Client: Which surface does this antibody Fv cover on its target, the biotin/lipoyl attachment protein from Corynebacterium?

The target sequence is: MKICAPFAGIVRYHVAPGQMVATGDVLATVEAVKLEAPVAAPGPGTIGKLGTDDFADVVGGDELLTLEAGEERP

The starting design is: VH: QVQLEQSGAEVKKPGSSVKVSCKASGPTFDFSYISWVRQAPGQGLEWMGRILPLVSYTNYAQKFQGRVTFTADKSTATSYMELRSLKSEDTAVYYCARRPIGSVEFGMDVWGLGTTVTVSS VL: DIVMTQSPLSLPVIPGEPASISCRSSQSLLYGNGNNYLDWYLQKPGQSPQLLIYLGSNRASGVPDRFSGSGSGTDFTLTISRVEAEDVGVYYCLQQAQAPPLTFGGGTKLEIK

Backbone model:
Amino acid sequence: MKICAPFAGIVRYHVAPGQMVATGDVLATVEAVKLEAPVAAPGPGTIGKLGTDDFADVVGGDELLTLEAGEERP
Amino acid sequence: QVQLEQSGAEVKKPGSSVKVSCKASGPTFDFSYISWVRQAPGQGLEWMGRILPLVSYTNYAQKFQGRVTFTADKSTATSYMELRSLKSEDTAVYYCARRPIGSVEFGMDVWGLGTTVTVSS
Amino acid sequence: DIVMTQSPLSLPVIPGEPASISCRSSQSLLYGNGNNYLDWYLQKPGQSPQLLIYLGSNRASGVPDRFSGSGSGTDFTLTISRVEAEDVGVYYCLQQAQAPPLTFGGGTKLEIK
């Protein structure tokens, strides 16, 4: 699933591709003038690709990263 | 080697507040979730919430929402749990425990020794 | 909230014999990345809890190999292949899938007969 920026600002990542996360874990922060918001995992999963570089400018709706889940087969 | 050092035991009256400290040794304080877990006498473990000191991001269990506040001081590597409007039911041992961001061991791998808080008139 | 149910409440054992502790969750803890978000902790008498097993089946660093975690989805088991005297205490499962809140099982007291 895609995780998108909530608004325009500068992104800072706190996770890396391949990292495991649980619901509510902080994935990134987006800093705007007078506003800094954490972007939290909506559920457990594995971090896929980051959509941009650390400290990059983003706008609301930009893809920050993918949270990947696949069907498990034993 | 990471250790979590908690403040000493406290005796409080109903209606007062308590603030428990949890000081981390080692370099990963900012990048660890610090959970607060309590245990009433003879009872099981109850998760109260957590803080990520890096961005002061908090999650509180709904039971404690409005009564508890977590803070962190990155310069001293110390997190704090303040519980307000104390009741006798808040008598418990209060633990802090950490889970590092990005650790392959996906659990709370270091625990403080606990702080006994007794609420009695 | 995810409810965690442990059984038995108390488990008396003879040293050298195996022991098994059950933990069940009200929702599946198995996610699409193939992992079960469940921990096991031991609280020895007078001590803080300590991590034994993470992600359903992985032993934490320094934990003896007589401890193993198994199960998937909603049904999990902690097994001690040969109980030793120092294994006495209360065992807790914890779900790490949803917060707030994270939720512990009610505990299982392991004691020597």
């Amino acid at each position: 699933m895609k995780i998108c920026a909530p608004f325009a600002g500068i992104v800072r990542y706190h996770v890396a591709p391949g990292q495991m996360v649980a619901t509510g874990d902080v994935l990134a922060t987006v800093e705007a003038v007078k506003l800094e918001a954490p972007v939290a995992a909506p559920g457990p999963g594995t971090i896929g690709k980051l959509g941009t570089d650390d400290f990059a400018d983003v706008v609301g709706g930009d893809e920050l990263l993918t949270l990947e889940a696949g069907e498990e087969r034993p | 080697q990471v250790q979590l050092e908690q403040s000493g035991a406290e005796v409080k009256k109903p209606g007062s507040s308590v603030k428990v400290s949890c000081k981390a040794s080692g370099p990963t304080f900012d990048f660890s979730y610090i959970s607060w877990v309590r245990q009433a006498p003879g009872q099981g473990l109850e998760w109260m919430g957590r803080i990520l000191p890096l961005v002061s991001y908090t999650n509180y269990a709904q039971k404690f929402q409005g009564r508890v506040t977590f803070t962190a001081d990155k310069s001293t590597a110390t997190s704090y749990m303040e519980l307000r409007s104390l009741k006798s039911e808040d008598t418990a041992v209060y633990y802090c425990a950490r889970r590092p961001i990005g650790s392959v061991e996906f659990g709370m791998d270091v625990w403080g020794l606990g702080t006994t808080v007794t609420v009695s008139s | 909230d995810i409810v965690m149910t442990q059984s038995p409440l108390s488990l008396p054992v003879i040293p050298g014999e195996p022991a098994s502790i059950s933990c069940r969750s009200s929702q599946s803890l198995l996610y699409g990345n193939g992992n079960n978000y469940l921990d096991w902790y031991l609280q020895k008498p007078g001590q803080s809890p300590q991590l034994l097993i993470y992600l359903g089946s992985n032993r934490a660093s320094g934990v003896p190999d007589r401890f193993s975690g198994s199960g998937s989805g909603t049904d999990f088991t902690l097994t001690i292949s040969r109980v030793e005297a120092e294994d006495v205490g209360v065992y807790y499962c914890l779900q790490q899938a949803q917060a707030p809140p994270l939720t512990f099982g009610g505990g299982t007291k392991l004691e020597i007969k």

Consultant: It covers strands and loops centred on target residues M20 to V26, where hydrophobic side chains flank the acidic D25. VH lies over D25 and V26, reaching H14 and P38, while VL covers M20 and P44 to T46. Numbering is sequential along each chain. Structures and outcomes alike are computed predictions, with no binding measurements behind them.

Client: What does VH V104T do? The valine, in CDR-H3, has no lasting contact with the target.

Consultant: The mutant ranks about level with the starting design, which stays the incumbent, our best so far. Threonine finds no steady partner either. Elsewhere, VH Y57 gains contact with target A40 and VL G32 forms a backbone hydrogen bond with target E71, to no evident benefit.

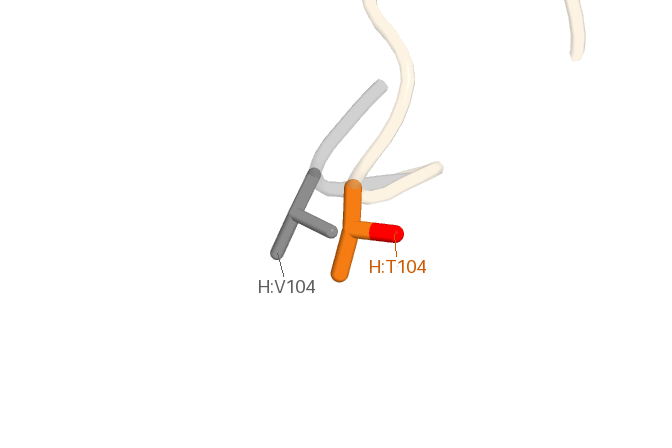
VH V104T is shown with the old side chain gray and the new orange; target residues, blue in close-ups, are too distant to appear here. Dashes in these pictures mark polar contacts in a single prediction; the text follows the consensus of the predictions, so the two can differ.

Client: And VH Y33H with VL N33H? The tyrosine rests on target D25 and hydrogen-bonds to the V26 backbone; the asparagine meets target G45 and bonds to T46.

Consultant: The predicted effect is neutral, so neither is kept. VH H33 retains the D25 contact without the V26 bond, VL H33 bonds to target E68 instead, and VH Y57 reaches target A40. Gains may offset losses.

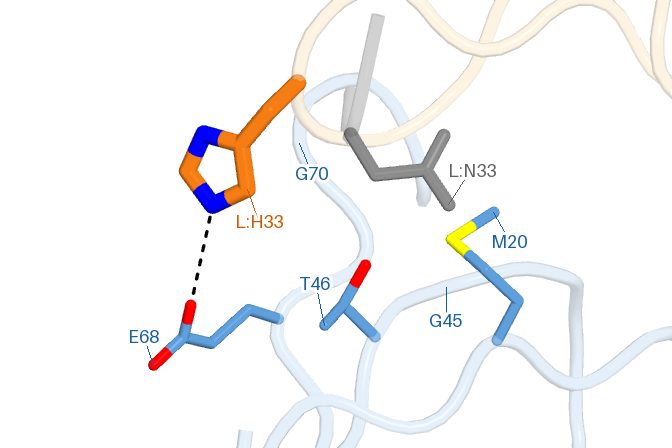
VL N33H is shown with target M20, G45, T46, E68 and G70.

Client: What about VL Y31H and G32R in CDR-L1? Y31 lies against target P44, and G32 brushes target A69 to E71.

Consultant: This mutant ranks lower. No reliable pose emerges, so its contacts are unknown. Histidine may cover the proline less well, or arginine may crowd the neighbouring target loop.

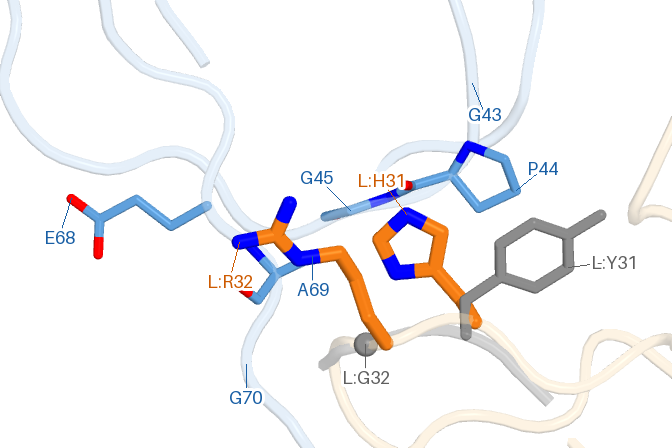
VL Y31H and G32R are overlaid on the incumbent's pose near target P44, G45, A69 and G70.

Client: VL L55, in CDR-L2, touches target M20. How does L55W fare?

Consultant: It is expected to be a weaker binder. Its placement is uncertain, but the bulky indole plausibly fits poorly among the other side chains surrounding M20.

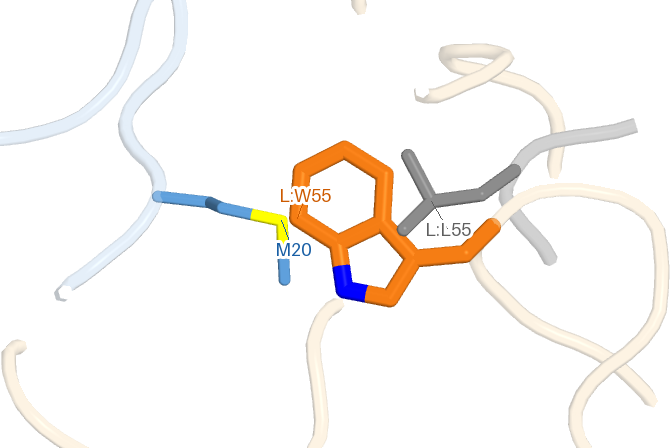
VL L55W appears beside target M20.

Client: Suppose VL takes G32Y, Y37E and L55V. G32 skims target A69 to E71, L55 meets M20, and Y37 contacts M20, A22 and P44 while bonding to the V21 backbone.

Consultant: The predicted effect is negative, with no dependable pose. Replacing an aromatic ring with a charge on a hydrophobic patch is a plausible cause, though any of the three changes could contribute.

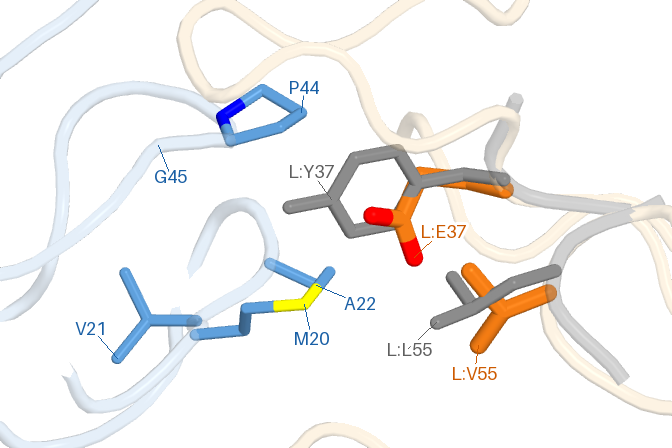
VL Y37E and L55V are overlaid on the incumbent's pose with target M20, V21, A22, P44 and G45.

Client: How about VH R50Y, N59S and G102S? R50 forms a salt bridge with target D25 and bonds to the G24 backbone. N59 grazes target G24, and G102 grazes Q19.

Consultant: That combination ranks lower and cannot be placed with confidence. Tyrosine cannot supply arginine's positive charge to D25, which may matter more than the serines.

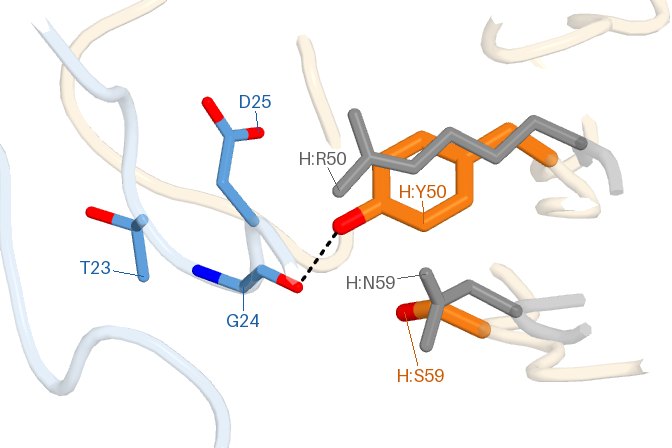
VH R50Y and N59S are drawn with target T23, G24 and D25.

Client: What happens with VH Y57L and F106I? Y57 sits against target V26 and P38, and F106 covers target M20, V21 and A22.

Consultant: A weaker binder is expected. The pose is unresolved, but both changes exchange broad rings for smaller branched side chains, which may cover these nonpolar patches less fully.

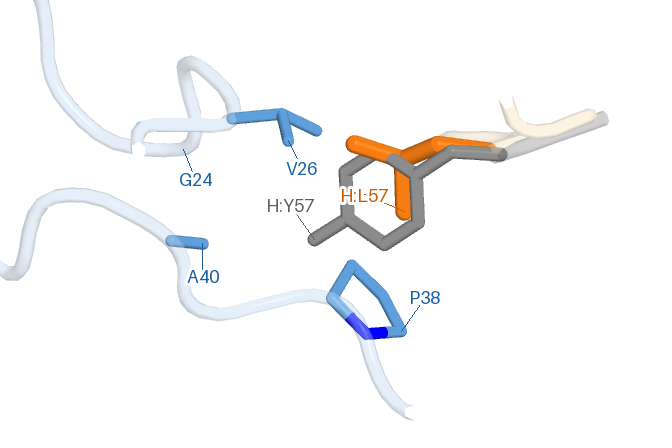
VH Y57L is overlaid on the incumbent's pose beside target G24, V26, P38 and A40.

Client: And VH Y57F with VL Y31F and N35Q? On the target, Y57 contacts V26 and P38, Y31 contacts P44, and N35 contacts M20.

Consultant: The mutant ranks higher and becomes the incumbent, carrying all three changes forward. Each new residue keeps the same partners. Phenylalanine retains the ring without a hydroxyl that can be costly to bury, and glutamine offers more reach, but the contacts don't reveal which change helps.

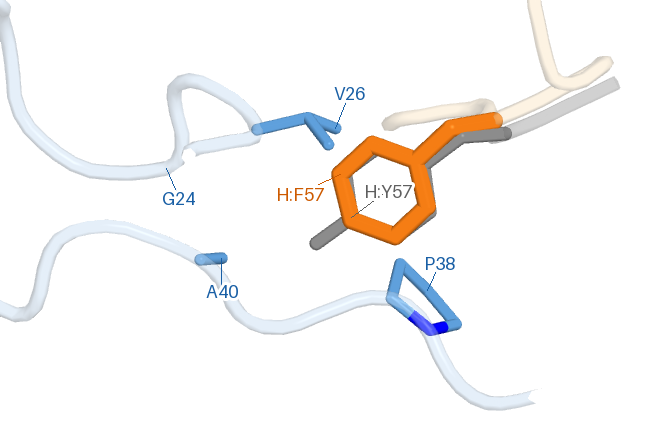
VH Y57F is shown with target G24, V26, P38 and A40.

Client: VL F31 now rests on target P44. What does F31D do?

Consultant: Its predicted effect is negative, and no trustworthy pose results. Aromatic faces pair well with proline rings, whereas a small, charged aspartate probably offers little cover and may be repelled by nearby target E71.

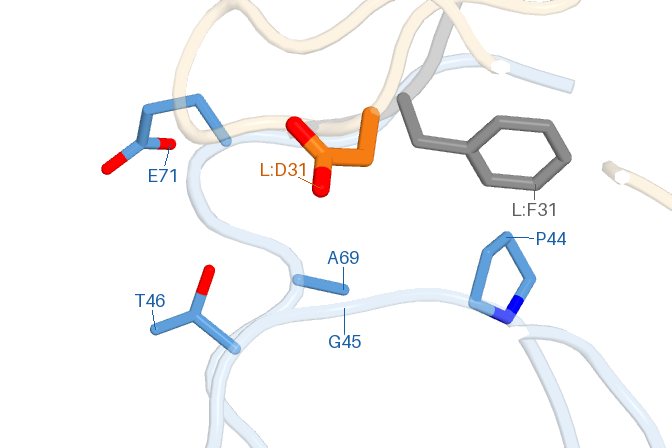
VL F31D appears with target P44, G45, T46, A69 and E71.

Client: What of VH F31R with VL Q98E? This phenylalanine, in CDR-H1, has no steady target partner, and the CDR-L3 glutamine only grazes target T23.

Consultant: The mutant is expected to be a much stronger binder, and both changes enter the incumbent. Yet R31 only brushes target H14, E98 still just grazes T23, and VH R50 loses a hydrogen bond to the T23 backbone. The contacts don't explain the gain; longer-range electrostatics is one possibility.

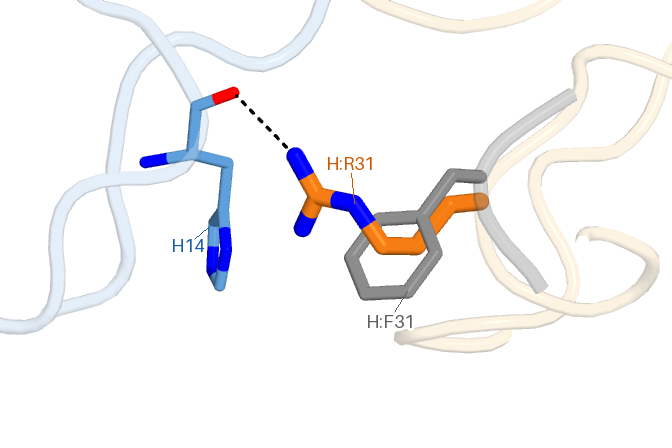
VH F31R is drawn with target H14.

Client: VH R99, in CDR-H3, also forms a salt bridge with target D25. How does R99Y compare?

Consultant: It ranks far lower. Tyrosine touches D25 and hydrogen-bonds to it, but the salt bridge is gone, as is the contact of VL Y37 with target M20. New bonds elsewhere to the target's T23 and G24 backbone don't compensate, suggesting that the positive charge itself matters.

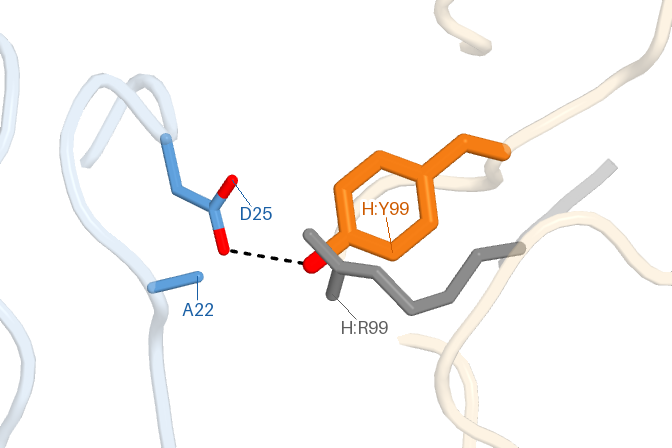
VH R99Y is shown beside target A22 and D25.

Client: Take VH R50M and F57A with VL L30F. R50 engages target D25 and G24, F57 covers target V26, P38 and A40, and L30 just reaches target E72.

Consultant: The predicted effect is strongly negative, without a reliable pose. Removing both a charge partner for D25 and the ring over V26 could account for it, although the three changes can't be separated.

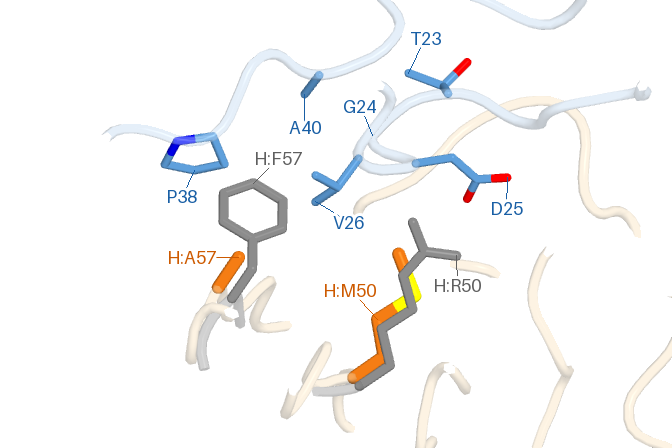
VH F57A and R50M appear with target T23 to V26, P38 and A40.

Client: What if VH F57, over that same V26, P38 and A40 patch, takes F57W, while VL L30, at the edge of target E72, takes L30V?

Consultant: A much weaker binder is expected. Tryptophan keeps the same partners, valine has no steady contact, and VL Y37 loses target M20. The larger ring might shift how the Fv sits, or valine might reshape CDR-L1.

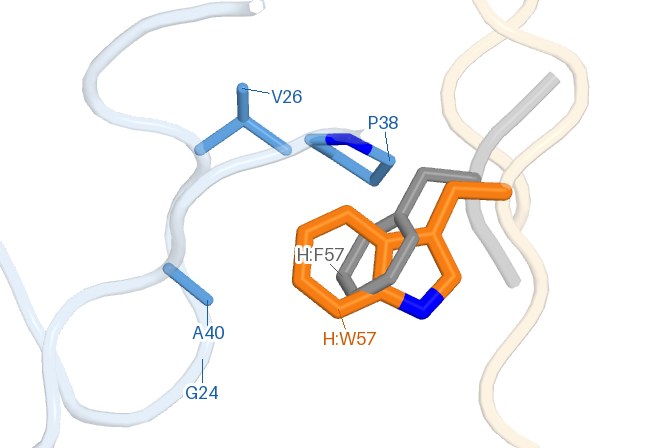
VH F57W is drawn with target G24, V26, P38 and A40.

Client: VL A97, in CDR-L3, hydrogen-bonds through its backbone to target T23. What about A97V?

Consultant: This mutant ranks far lower. The backbone bond survives and VL S28 picks up target E72, but VL Y37 loses contact with target M20. The added bulk may disturb neighbouring side chains in a tight space.

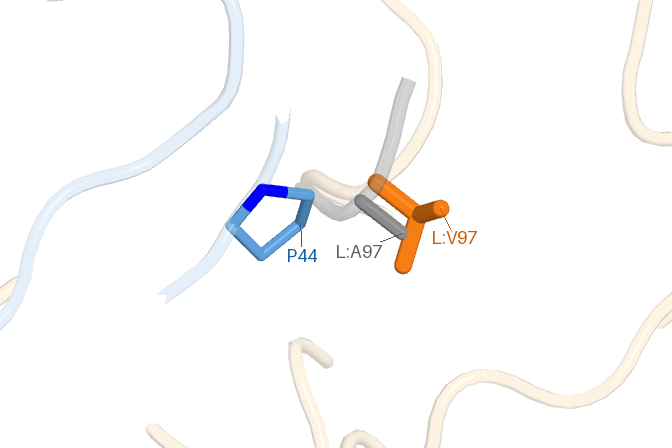
VL A97V is shown near target P44.

Client: And VH I101M with VL Q35N and A97Y? I101 skims target H14 and Q19, Q35 touches target M20, and A97 has that backbone bond to T23.

Consultant: The predicted effect is large and negative. M101 now rests on H14, N35 keeps M20, and Y97 keeps its bond while adding target P44. VL F31 gains target G45 and A69, while VL N33 loses G45. Crowding at position 97 would fit A97V too, though the other changes may contribute.

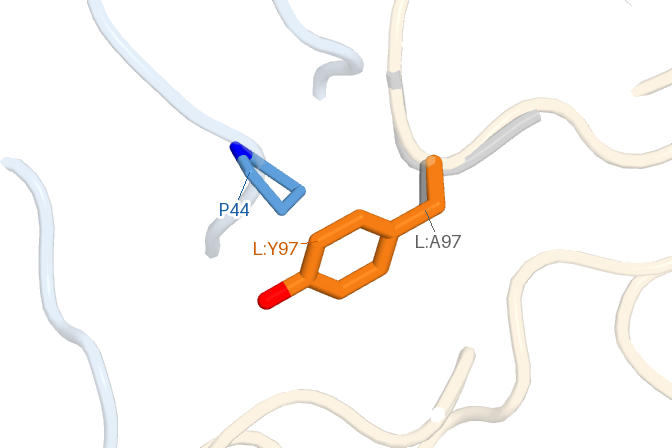
VL A97Y appears beside target P44.

Client: How do VH F57L, VL N33D and VL L55F fare together? On the target, F57 covers V26, P38 and A40, N33 meets G45 and bonds to T46, and L55 touches M20.

Consultant: They rank far lower than the incumbent. D33 and F55 retain those partners, but L57 only skims target G24, V26 and P38. VH V55 loses target T29, and VL Y37 loses both M20 and its bond to the V21 backbone. Looser packing across both chains is a likely reason.

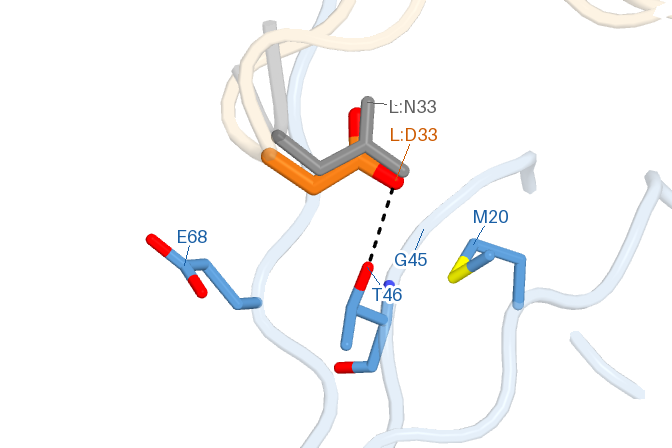
VL N33D is drawn with target M20, G45, T46 and E68.

Client: VH G102, in CDR-H3, makes only glancing contact with target Q19. What does G102N do?

Consultant: The predicted effect is positive, making this mutant the incumbent. Asparagine itself still only grazes Q19, but the backbone of neighbouring VH I101 now hydrogen-bonds to that residue. VL S28 and F31 also gain target E72 and E71, respectively. Replacing flexible glycine may settle the loop into a useful shape.

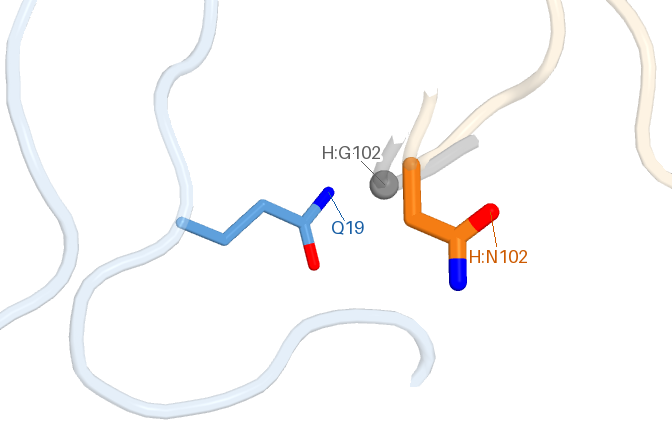
VH G102N is shown with target Q19.

Client: What about VH I101V with VL Y37E? I101 has that bond to Q19, while Y37 contacts target M20, A22 and P44 and bonds to the V21 and G45 backbones.

Consultant: It is expected to be a far weaker binder. V101 preserves the Q19 bond. E37 keeps P44 and bonds to target T23, but gives up tyrosine's other partners, and further losses include the contact of VH F57 with target A40. Glutamate probably can't match tyrosine's hydrophobic cover, although neither Y37E mutant isolates that change.

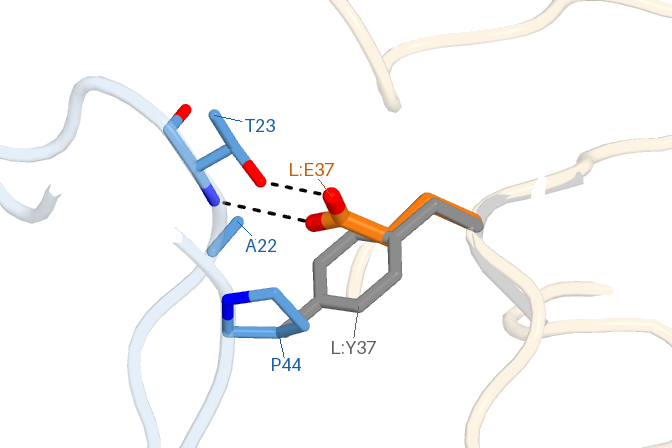
VL Y37E is shown with target A22, T23 and P44, with the incumbent overlaid on the mutant's pose.

Client: Which design is best overall?

Consultant: The one carrying VH F31R, Y57F and G102N with VL Y31F, N35Q and Q98E. It ranks far higher than the start, and its interface is predicted with confidence.

Its sequence is: VH: QVQLEQSGAEVKKPGSSVKVSCKASGPTFDRSYISWVRQAPGQGLEWMGRILPLVSFTNYAQKFQGRVTFTADKSTATSYMELRSLKSEDTAVYYCARRPINSVEFGMDVWGLGTTVTVSS VL: DIVMTQSPLSLPVIPGEPASISCRSSQSLLFGNGQNYLDWYLQKPGQSPQLLIYLGSNRASGVPDRFSGSGSGTDFTLTISRVEAEDVGVYYCLQQAEAPPLTFGGGTKLEIK

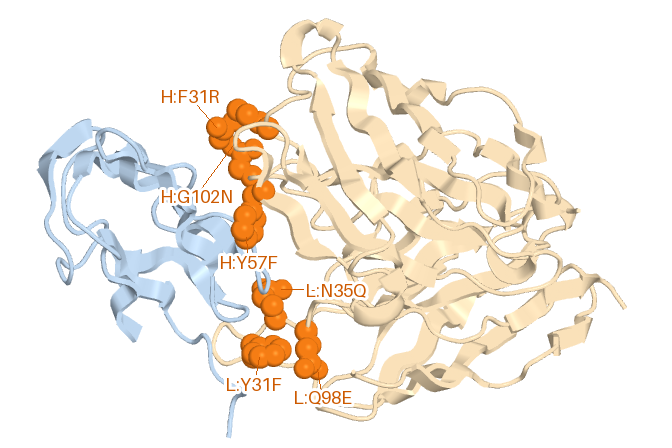
The whole final complex shows the target in pale blue and the binder in pale orange, with side chains that differ from the start as orange spheres.

Client: So what does this target want from a binder?

Consultant: The predictions favor positive charge at target D25, supplied by VH R50 and R99, with the clearest evidence for R99. Around it they favor aromatic rings on nonpolar surface: VH F57 on target V26, P38 and A40, VH F106 on M20 to A22, and VL F31 on P44. VL Y37 adds both hydrophobic cover and hydrogen bonds to the target backbone, while VL Q35 and L55 flank M20. Much of this evidence comes from combined changes.

At the rim, they favor asparagine at VH 102, and VH R31 together with VL E98, although these residues hardly touch the target. They disfavor removing the arginines at D25, putting acidic side chains at VL 31 or 37, enlarging VL A97, or placing tryptophan at VL 55. Mutants with alanine, leucine or tryptophan at VH 57 also rank lower, so the predictions favor a ring of phenylalanine's size there.